Designing an antibody Fv against a DUF2019 domain-containing protein

The target, a DUF2019 domain-containing protein from Afipia carboxidovorans: MNALQNMTVEELVQLFSEITAKQGDALRHYKIQQYKKLFAQMMGVANELKSRPGDQRRALMVLYEHPLPKVRLMAAHMTLALAYPAARAVIQNIVDKKEWPFAGDAGMTLDNLDSGFYKPT

The starting Fv: VH: QVQLVESGGGLVQPGGSLRLSCAASGFTFSKYAMSWVRQAPGKGLEWVSAIGAFLGTTYYADSVKGRFTISRDNSKNTLYLQMNSLRAEDTAVYYCAREKGKYGPFTGLDVWGQGTLVTVSS VL: QSALTQPASVSGSPGQSITISCTGTSSDVGGSYSVSWYQQHPGKAPKLMIYGVSKRPSGVSNRFSGSKSGNTASLTISGLQAGDEADYYCSSLSSNDSGSVFGTGTKVEIK

Predicted starting complex, target first:
């Protein structure tokens, strides 16, 4: 893979979607060490997007209707500070559609947002 | 022109192996998730496997898990399906197909090859 | 996972409209953003007619439309023409980790 700095915004969004899809697989199969590596990789991509002029994490919003719920969930997480109403709606929809096992994390995220425990940046 | 061309089908005995190839042209292969779909003679479509573009995350139907391996070589614009421990019920036309969405699999298969026939018979 | 349920055949006269159903569960069709429909003429590869429940790819006639209600997706073909006689398959994202699932297929006949 090229260094993240050399990738376009579109390529970073695609890489984000593949990392988060693989996170979903890792969680379902209890591959905890793989999940931890994938989480770090996801944060690396999100941070690269954040560092670009205008905070390019907003480009992750194209993933809000992705077929895989883990991809939608993580894209919403990374954009809560930028597009709160839309990102929150994505998280709420995962709860409403009962997309287990990710609906549990989604519900907890909403609770933590409402209580102020979670403050997205 | 956007095109997918399968090859490697043929007659094989039960328990044998085959490797299918799918040559892609006319689009940036490395940016698309890809799938294999099969169709037994006179029967419906059955999704077999998919692979992601960048990380190569693989997905398999339960019927082929542990026996089939999907892979890709982006430098050769080629998708592969290694089929081991073949059974009579694996007899089908195997299609290579491209996912429409650039951001992962399961977005709809918008480009298909013409298929390659695999016959598993003693 | 079982294939999504479609009627074995649907028939109509030229110029009429028909609807093909595709029934799954809340964990596939009911929950999915990713319902697609494919047309297959004999001896040919399938062709994508609808994706994302209701979106048409470029080059597909607006006589084809898709919708979903509850756990059932529908393909409607209006203004039936001889060239519409084919097999039609729906597909959806299946339950987690299983990938994609196709319907049982529907033969459309023009009488």
């Amino acid at each position: 893979m090229n260094a993240l700095q050399n990738m376009t915004v579109e390529e970073l969004v695609q890489l984000f979607s593949e990392i988060t899809a693989k996170q979903g697989d890792a969680l379902r199969h209890y591959k905890i060490q793989q999940y931890k590596k994938l989480f770090a990789q996801m944060m690396g991509v999100a941070n690269e997007l954040k560092s670009r002029p205008g905070d390019q994490r907003r480009a992750l919003m194209v993933l809000y209707e992705h077929p895989l719920p883990k991809v939608r969930l993580m894209a919403a997480h990374m954009t809560l500070a930028l597009a709160y109403p839309a990102a929150r709606a994505v998280i709420q929809n995962i709860v409403d559609k009962k997309e287990w096992p990710f609906a549990g994390d989604a519900g907890m995220t909403l609770d933590n947002l409402d209580s102020g425990f979670y403050k997205p940046t | 022109q956007v095109q997918l061309v399968e090859s490697g089908g043929g007659l094989v005995q039960p328990g044998g192996s085959l490797r299918l190839s799918c040559a892609a042209s006319g689009f940036t292969f490395s940016k698309y998730a890809m799938s294999w779909v099969r169709q037994a003679p006179g029967k419906g479509l059955e999704w077999v496997s998919a692979i992601g573009a960048f990380l190569g995350t693989t997905y398999y139907a339960d019927s082929v898990k542990g026996r089939f391996t999907i892979s890709r070589d982006n430098s050769k614009n080629t998708l592969y399906l290694q089929m081991n421990s073949l059974r009579a019920e694996d007899t089908a036309v195997y299609y290579c197909a491209r996912e429409k969405g650039k951001y992962g699999p399961f977005t709809g298969l918008d480009v298909w090859g013409q298929g390659t026939l695999v016959t598993v018979s003693s | 996972q079982s294939a999504l349920t479609q009627p074995a055949s649907v028939s109509g006269s030229p110029g009429q409209s028909i609807t093909i159903s595709c029934t799954g569960t809340s964990s596939d069709v009911g929950g999915s953003y990713s319902v697609s429909w494919y047309q297959q003429h004999p001896g040919k590869a399938p062709k994508l007619m609808i994706y994302g429940v209701s979106k048409r790819p470029s080059g597909v006639s607006n006589r084809f439309s898709g919708s979903k209600s509850g756990n059932t997706a529908s393909l409607t073909i209006s203004g039936l023409q001889a060239g519409d006689e084919a097999d039609y398959y729906c597909s959806s994202l299946s339950s987690n980790d299983s990938g994609s699932v196709f319907g049982t297929g529907t033969k459309v006949e023009i009488k």

The site is mostly helical, spanning target Met7 to Arg28, Val62 to Arg72, and Asn93 to Phe102. Binder residues are marked HC (heavy chain) or LC (light chain), and unmarked residues are the target's. Numbering is sequential along each chain. All structures and binding outcomes are computational estimates, not measurements. Each variant is built on and compared with the template, the best design so far.

1. LC Asp97, in CDR-L3, forms a salt bridge with target Arg28. Does glycine in its place strengthen the binder's hold? Prediction: No, binding gets weaker, and the template stands. Glycine only grazes Arg28 and Leu68, so the likely cost is losing the bridge with no side chain to offer another contact.

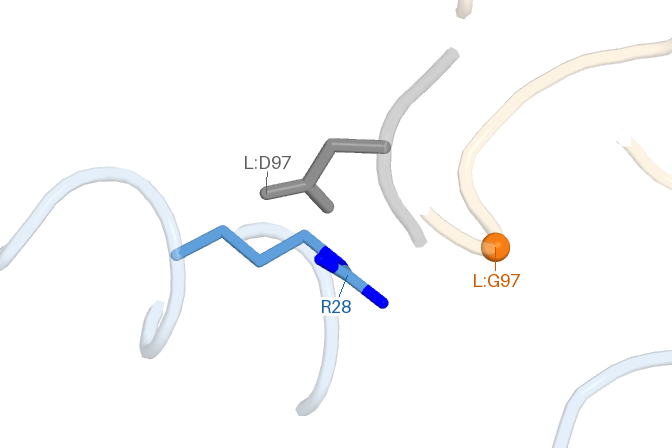
Glycine in place of LC Asp97 near target Arg28, with the old binder laid onto the new pose (old residue gray, new orange, target blue). Only one of the repeated predictions is pictured each time, with dashes for its possible hydrogen bonds; the text goes by what most predictions agree on, which may be fewer bonds.

2. HC Phe54, in CDR-H2, lies against target Met7, Glu11, Gln14, Leu15 and Glu18. Is tryptophan in its place enhancing, neutral or detrimental for affinity? Prediction: Strongly detrimental, so it is dropped. The variant cannot be placed reliably on the target. The larger ring may not fit, though no contacts confirm this.

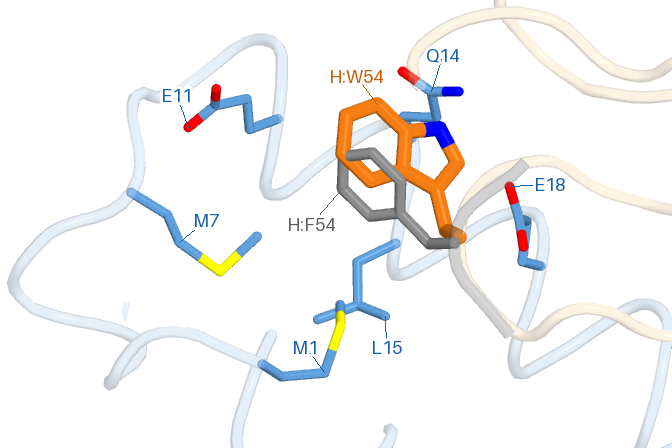
Tryptophan in place of HC Phe54, laid onto the earlier pose near target Gln14 and Leu15.

3. HC Phe54 covers that same patch, while LC Gly31 skims target Lys97 and Glu99. What happens with methionine in place of HC Phe54 and asparagine in place of LC Gly31? Prediction: Binding probably improves greatly, and this becomes the template. Methionine keeps Gln14, Leu15 and Glu18, while asparagine rests against Lys97 and Glu99 and hydrogen-bonds to the Lys97 backbone. Methionine's flexibility, asparagine's reach or both could be responsible.

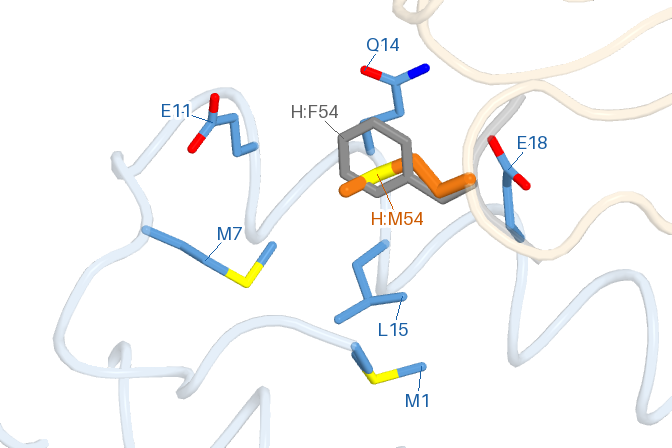
Methionine in place of HC Phe54, with target Gln14, Leu15 and Glu18.

4. HC Phe106, in CDR-H3, sits on target Pro67 and Leu68. Would you expect valine in its place to destabilise the complex? Prediction: Yes, likely by a large margin, so phenylalanine stays. Valine scarcely reaches Pro67, HC Thr107 leaves it, and LC Asn31 and LC Tyr33 lose hydrogen bonds, although HC Tyr103 gains Glu10. Valine is probably too short to cover this nonpolar patch.

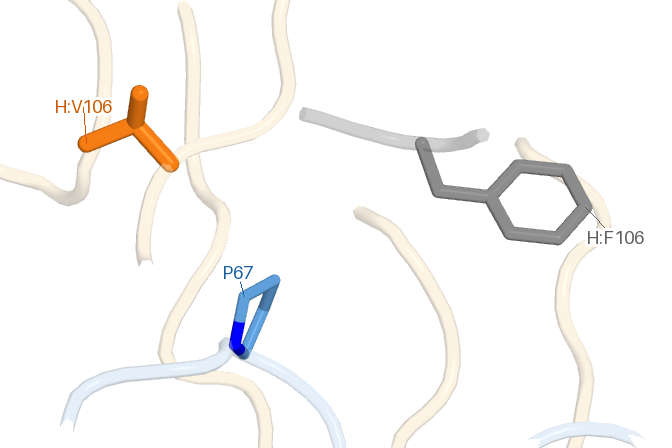
Valine in place of HC Phe106 near target Pro67, with the old binder laid onto the new pose.

5. LC Tyr33, in CDR-L1, leans on target Glu65 and Arg72 and hydrogen-bonds to Asn93. If we put asparagine in its place, do we lose affinity? Prediction: No, affinity is roughly kept, and the template is unchanged. Asparagine hydrogen-bonds to the Glu65 backbone. This may offset losing the tyrosine's contacts, the LC Asn31 bond to Lys97 and the LC Leu93 contact with Pro67.

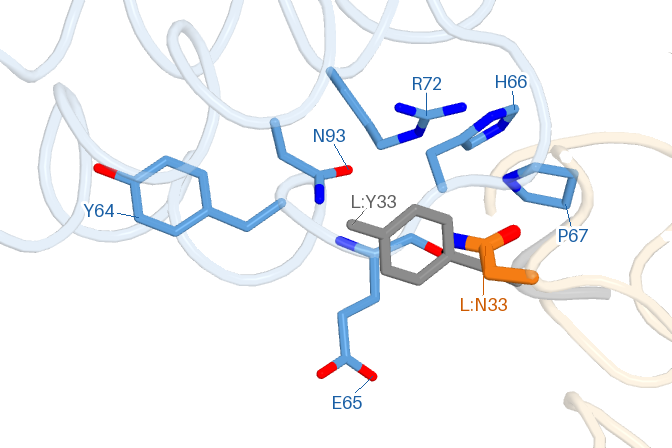
Asparagine in place of LC Tyr33, with target Glu65, Arg72 and Asn93.

6. HC Gly56 brushes target Glu18, and LC Tyr33 meets Glu65, Arg72 and Asn93. Will serine in place of HC Gly56 and tryptophan in place of LC Tyr33 let the binder engage more strongly? Prediction: No, about as strongly, and neither is kept. Serine remains peripheral, while tryptophan covers Glu65 and Arg72 without bonding to Asn93. LC Asn31 shifts its hydrogen bond from Lys97 to Pro67, LC Ser34 leaves Pro67, and HC Met54 gains Glu11. These changes may cancel out.

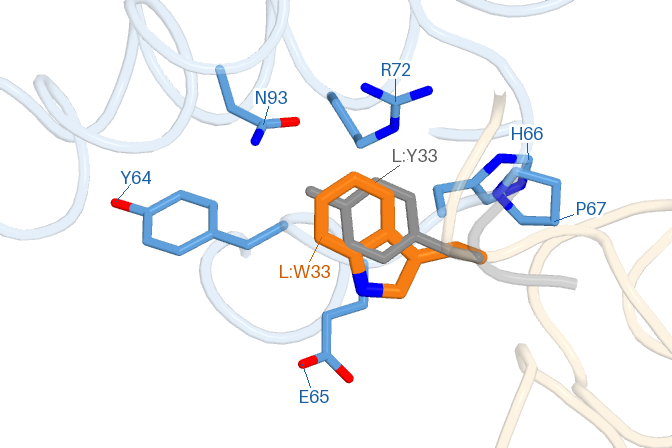
Tryptophan in place of LC Tyr33, with target Glu65, Arg72 and Asn93.

7. LC Lys55, in CDR-L2, forms a salt bridge with target Glu65. Does asparagine in its place strengthen binding? Prediction: No, binding stays roughly where it was, as does the template. Asparagine makes no lasting contact, and LC Asn31 loses its bond to Lys97. The bridge may add little, as often happens when water competes for the charges.

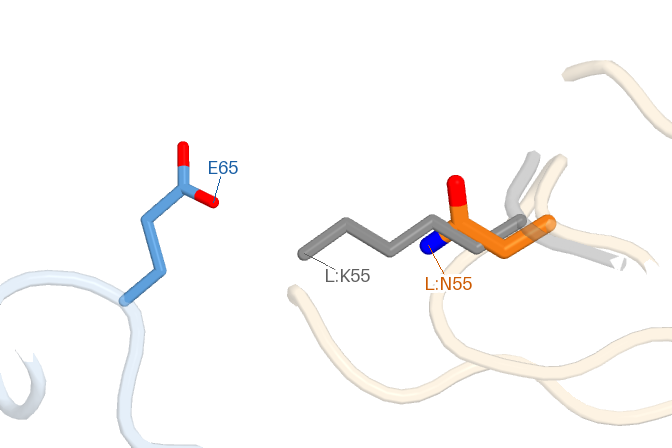
Asparagine in place of LC Lys55, with target Glu65.

8. HC Tyr103, in CDR-H3, nestles among target Val13, Gln14, Val62 and Leu63, and HC Phe106 covers Pro67 and Leu68. How would you classify asparagine in place of HC Tyr103 plus tryptophan in place of HC Phe106: enhancing, neutral or detrimental? Prediction: Strongly detrimental, and both are dropped. Both new residues make only glancing contact and HC Thr107 leaves Pro67, though HC Lys31 gains a salt bridge to Glu11. Lost packing at either position could explain the result.

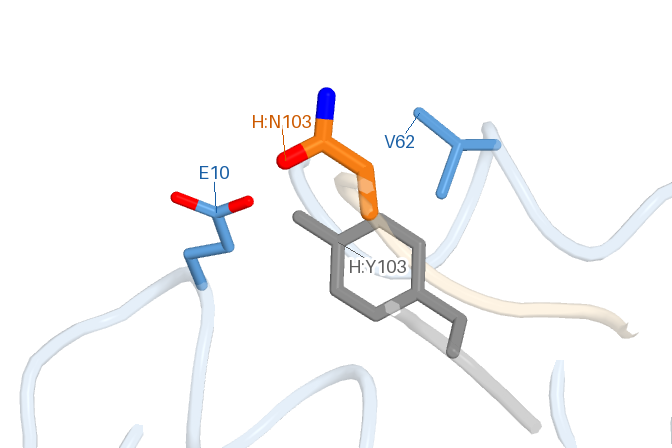
Asparagine in place of HC Tyr103 near target Glu10 and Val62, with the old binder laid onto the new pose.

9. HC Phe106 rests on target Pro67 and Leu68, and LC Asn31 on Lys97 and Glu99. What happens with leucine in place of each? Prediction: Binding probably deteriorates sharply, so the template stands. HC Leu106 finds no stable contact, and LC Leu31 touches Lys97 without a hydrogen bond. LC Lys55 loses its bridge, while HC Lys102 gains Glu10. Losing the ring plausibly matters, as with valine, but the two replacements cannot be separated.

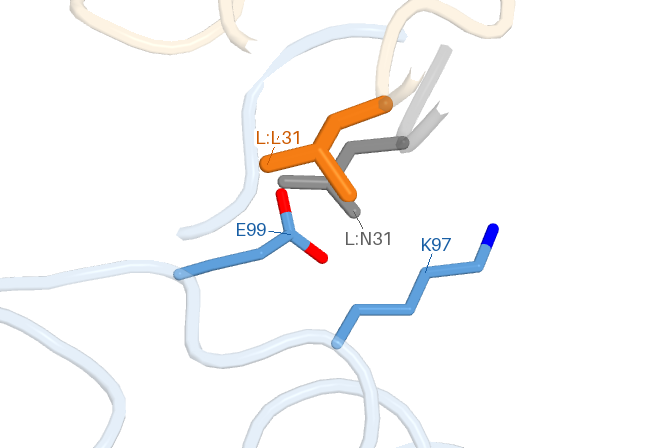
Leucine in place of LC Asn31, with target Lys97 and Glu99.

10. HC Leu55 contacts target Leu15, Glu18 and Ile19, with a backbone hydrogen bond to Glu18, and LC Leu93 contacts Pro67 and Leu68. Would you expect proline in place of HC Leu55 and valine in place of LC Leu93 to destabilise the complex? Prediction: Yes, likely severely, and neither is kept. No dependable bound structure emerges, so explanations are tentative: proline lacks a backbone hydrogen-bond donor, and valine has less reach.

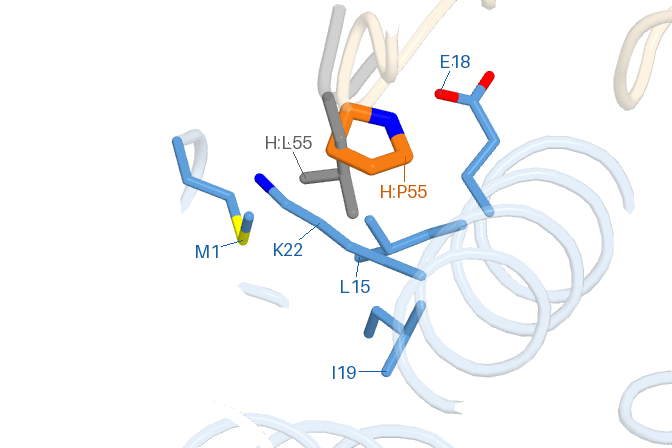
Proline in place of HC Leu55, laid onto the earlier pose near target Leu15, Glu18 and Ile19.

11. HC Leu55, in CDR-H2, spans target Leu15, Glu18 and Ile19. If we put threonine in its place, do we lose affinity? Prediction: Yes, affinity falls, so leucine stays. Threonine adds a hydrogen bond to Glu18 and HC Lys102 gains Glu10, but contact with Leu15 and Ile19 is lost at this position. Nonpolar packing seems worth more here than the extra bond.

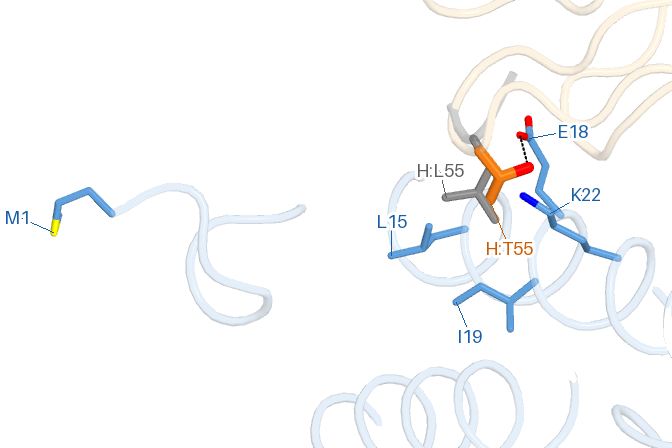
Threonine in place of HC Leu55, with target Leu15, Glu18 and Ile19.

12. In the current template, LC Asp97 only just reaches target Arg28. Will phenylalanine in its place let the binder engage more strongly? Prediction: Yes, more strongly, and this becomes the template. The ring settles against Pro69, Glu99 and Phe102. Burying that surface probably outweighs the loss of a backbone hydrogen bond between LC Asn96 and Arg28.

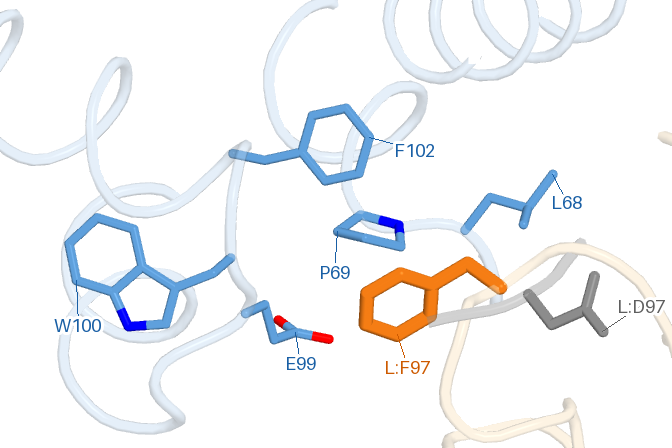
Phenylalanine in place of LC Asp97, with target Pro69, Glu99 and Phe102.

13. HC Gly52 hardly meets target Glu18, while HC Tyr103 contacts Val13, Gln14, Val62 and Leu63 and bonds through its backbone to His66. Does leucine in place of HC Gly52, with proline in place of HC Tyr103, strengthen the hold? Prediction: Yes, it strengthens binding, and both enter the template. Leucine presses against Glu18, and proline against Glu65 and His66. LC Gly30 now hydrogen-bonds to Lys97, LC Asn31 switches its bond to Glu99, and HC Lys102 loses its bond to Gln14. Leucine may fill a gap and proline may stiffen CDR-H3, but neither is tested alone.

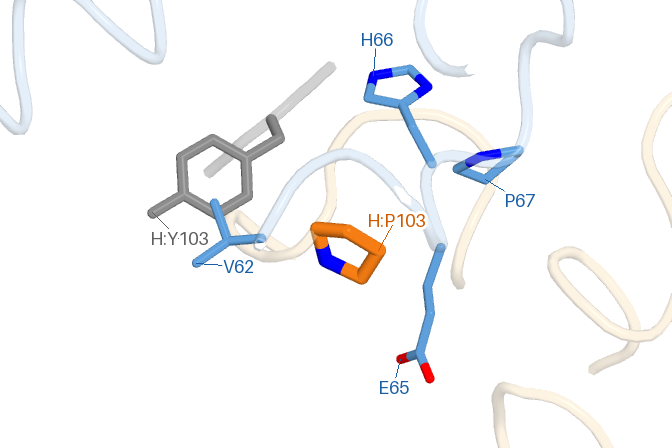
Proline in place of HC Tyr103 near target Glu65 and His66, with the old binder laid onto the new pose.

14. HC Met54 touches target Gln14, Leu15 and Glu18, and LC Phe97 touches Pro69, Glu99 and Phe102. What happens with phenylalanine in place of HC Met54 and glutamate in place of LC Phe97? Prediction: Binding probably deteriorates greatly, and the template stands. HC Phe54 regains Met7 and Glu11, while LC Glu97 meets Leu68 and Pro69 and forms a salt bridge with Arg28. HC Lys31 also bridges to Glu11. These gains apparently cannot make up for losses that include the ring against Phe102, HC Pro103 against Glu65, and the LC Gly30 bond.

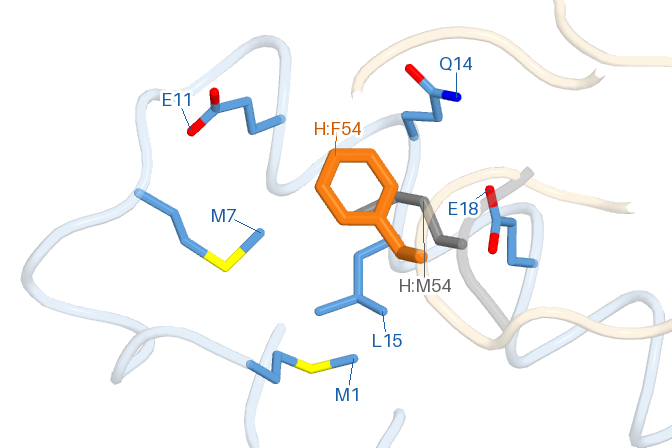
Phenylalanine in place of HC Met54, with target Met7, Glu11, Gln14, Leu15 and Glu18.

15. HC Leu52 lies against target Glu18, and LC Phe97 against Pro69, Glu99 and Phe102. Would you expect glycine in place of each to destabilise the complex? Prediction: Yes, likely by a wide margin, so both are dropped. The glycines make only faint contact, HC Pro103 leaves Glu65, and LC Gly30 and LC Asn31 lose their hydrogen bonds. Removing the side chains probably costs packing, though each one's share is unknown.

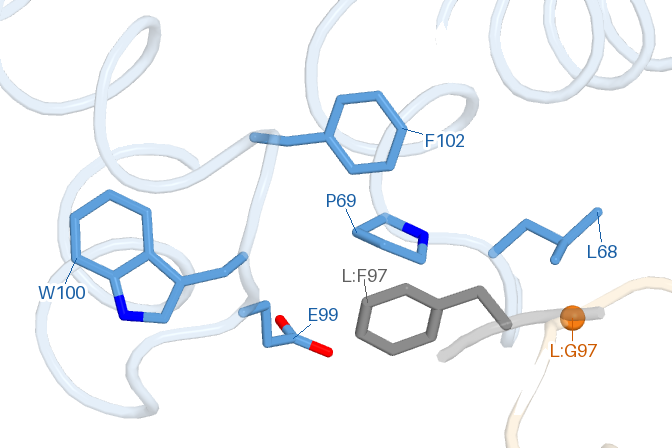
Glycine in place of LC Phe97, with target Pro69, Glu99 and Phe102.

The best design is variant 13, predicted to bind far better than the start, with a confidently modelled interface. It carries HC Leu52, HC Met54, HC Pro103, LC Asn31 and LC Phe97.

Its sequence: VH: QVQLVESGGGLVQPGGSLRLSCAASGFTFSKYAMSWVRQAPGKGLEWVSAILAMLGTTYYADSVKGRFTISRDNSKNTLYLQMNSLRAEDTAVYYCAREKGKPGPFTGLDVWGQGTLVTVSS VL: QSALTQPASVSGSPGQSITISCTGTSSDVGNSYSVSWYQQHPGKAPKLMIYGVSKRPSGVSNRFSGSKSGNTASLTISGLQAGDEADYYCSSLSSNFSGSVFGTGTKVEIK

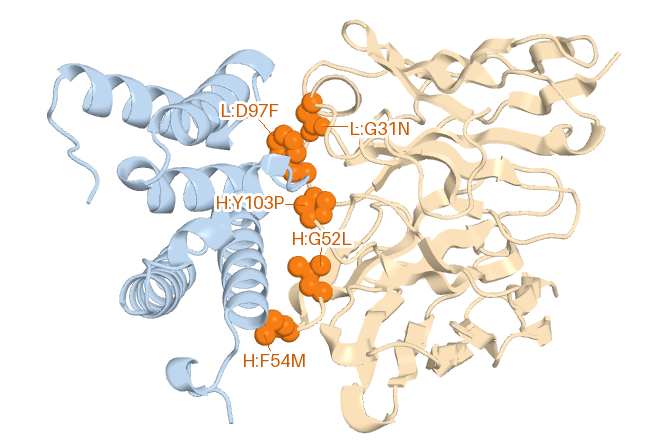
The final complex, target pale blue and binder pale orange, with side chains that differ from the start as orange spheres.

The predictions favor well-fitted nonpolar side chains at this site. Single replacements support leucine at HC 55 against target Leu15 and Ile19, phenylalanine at HC 106 over Pro67 and Leu68, and phenylalanine at LC 97 against Pro69 and Phe102. Paired replacements support flexible HC Met54 by Leu15 with polar LC Asn31 by Glu99, and nonpolar HC Leu52 on Glu18 with rigid HC Pro103 by His66. The favored design also keeps the CDR-H2 backbone hydrogen bonds to Glu18. LC 33 and LC 55 tolerate the replacements tried.

The predictions disfavor tryptophan at HC 54, threonine at HC 55, valine at HC 106 and glycine at LC 97. Proline at HC 55, leucine or tryptophan at HC 106, and glutamate at LC 97 are also suspect, though tried only alongside other replacements. At HC 55 and LC 97 especially, the predictions favor keeping nonpolar packing over trading it for a hydrogen bond or salt bridge.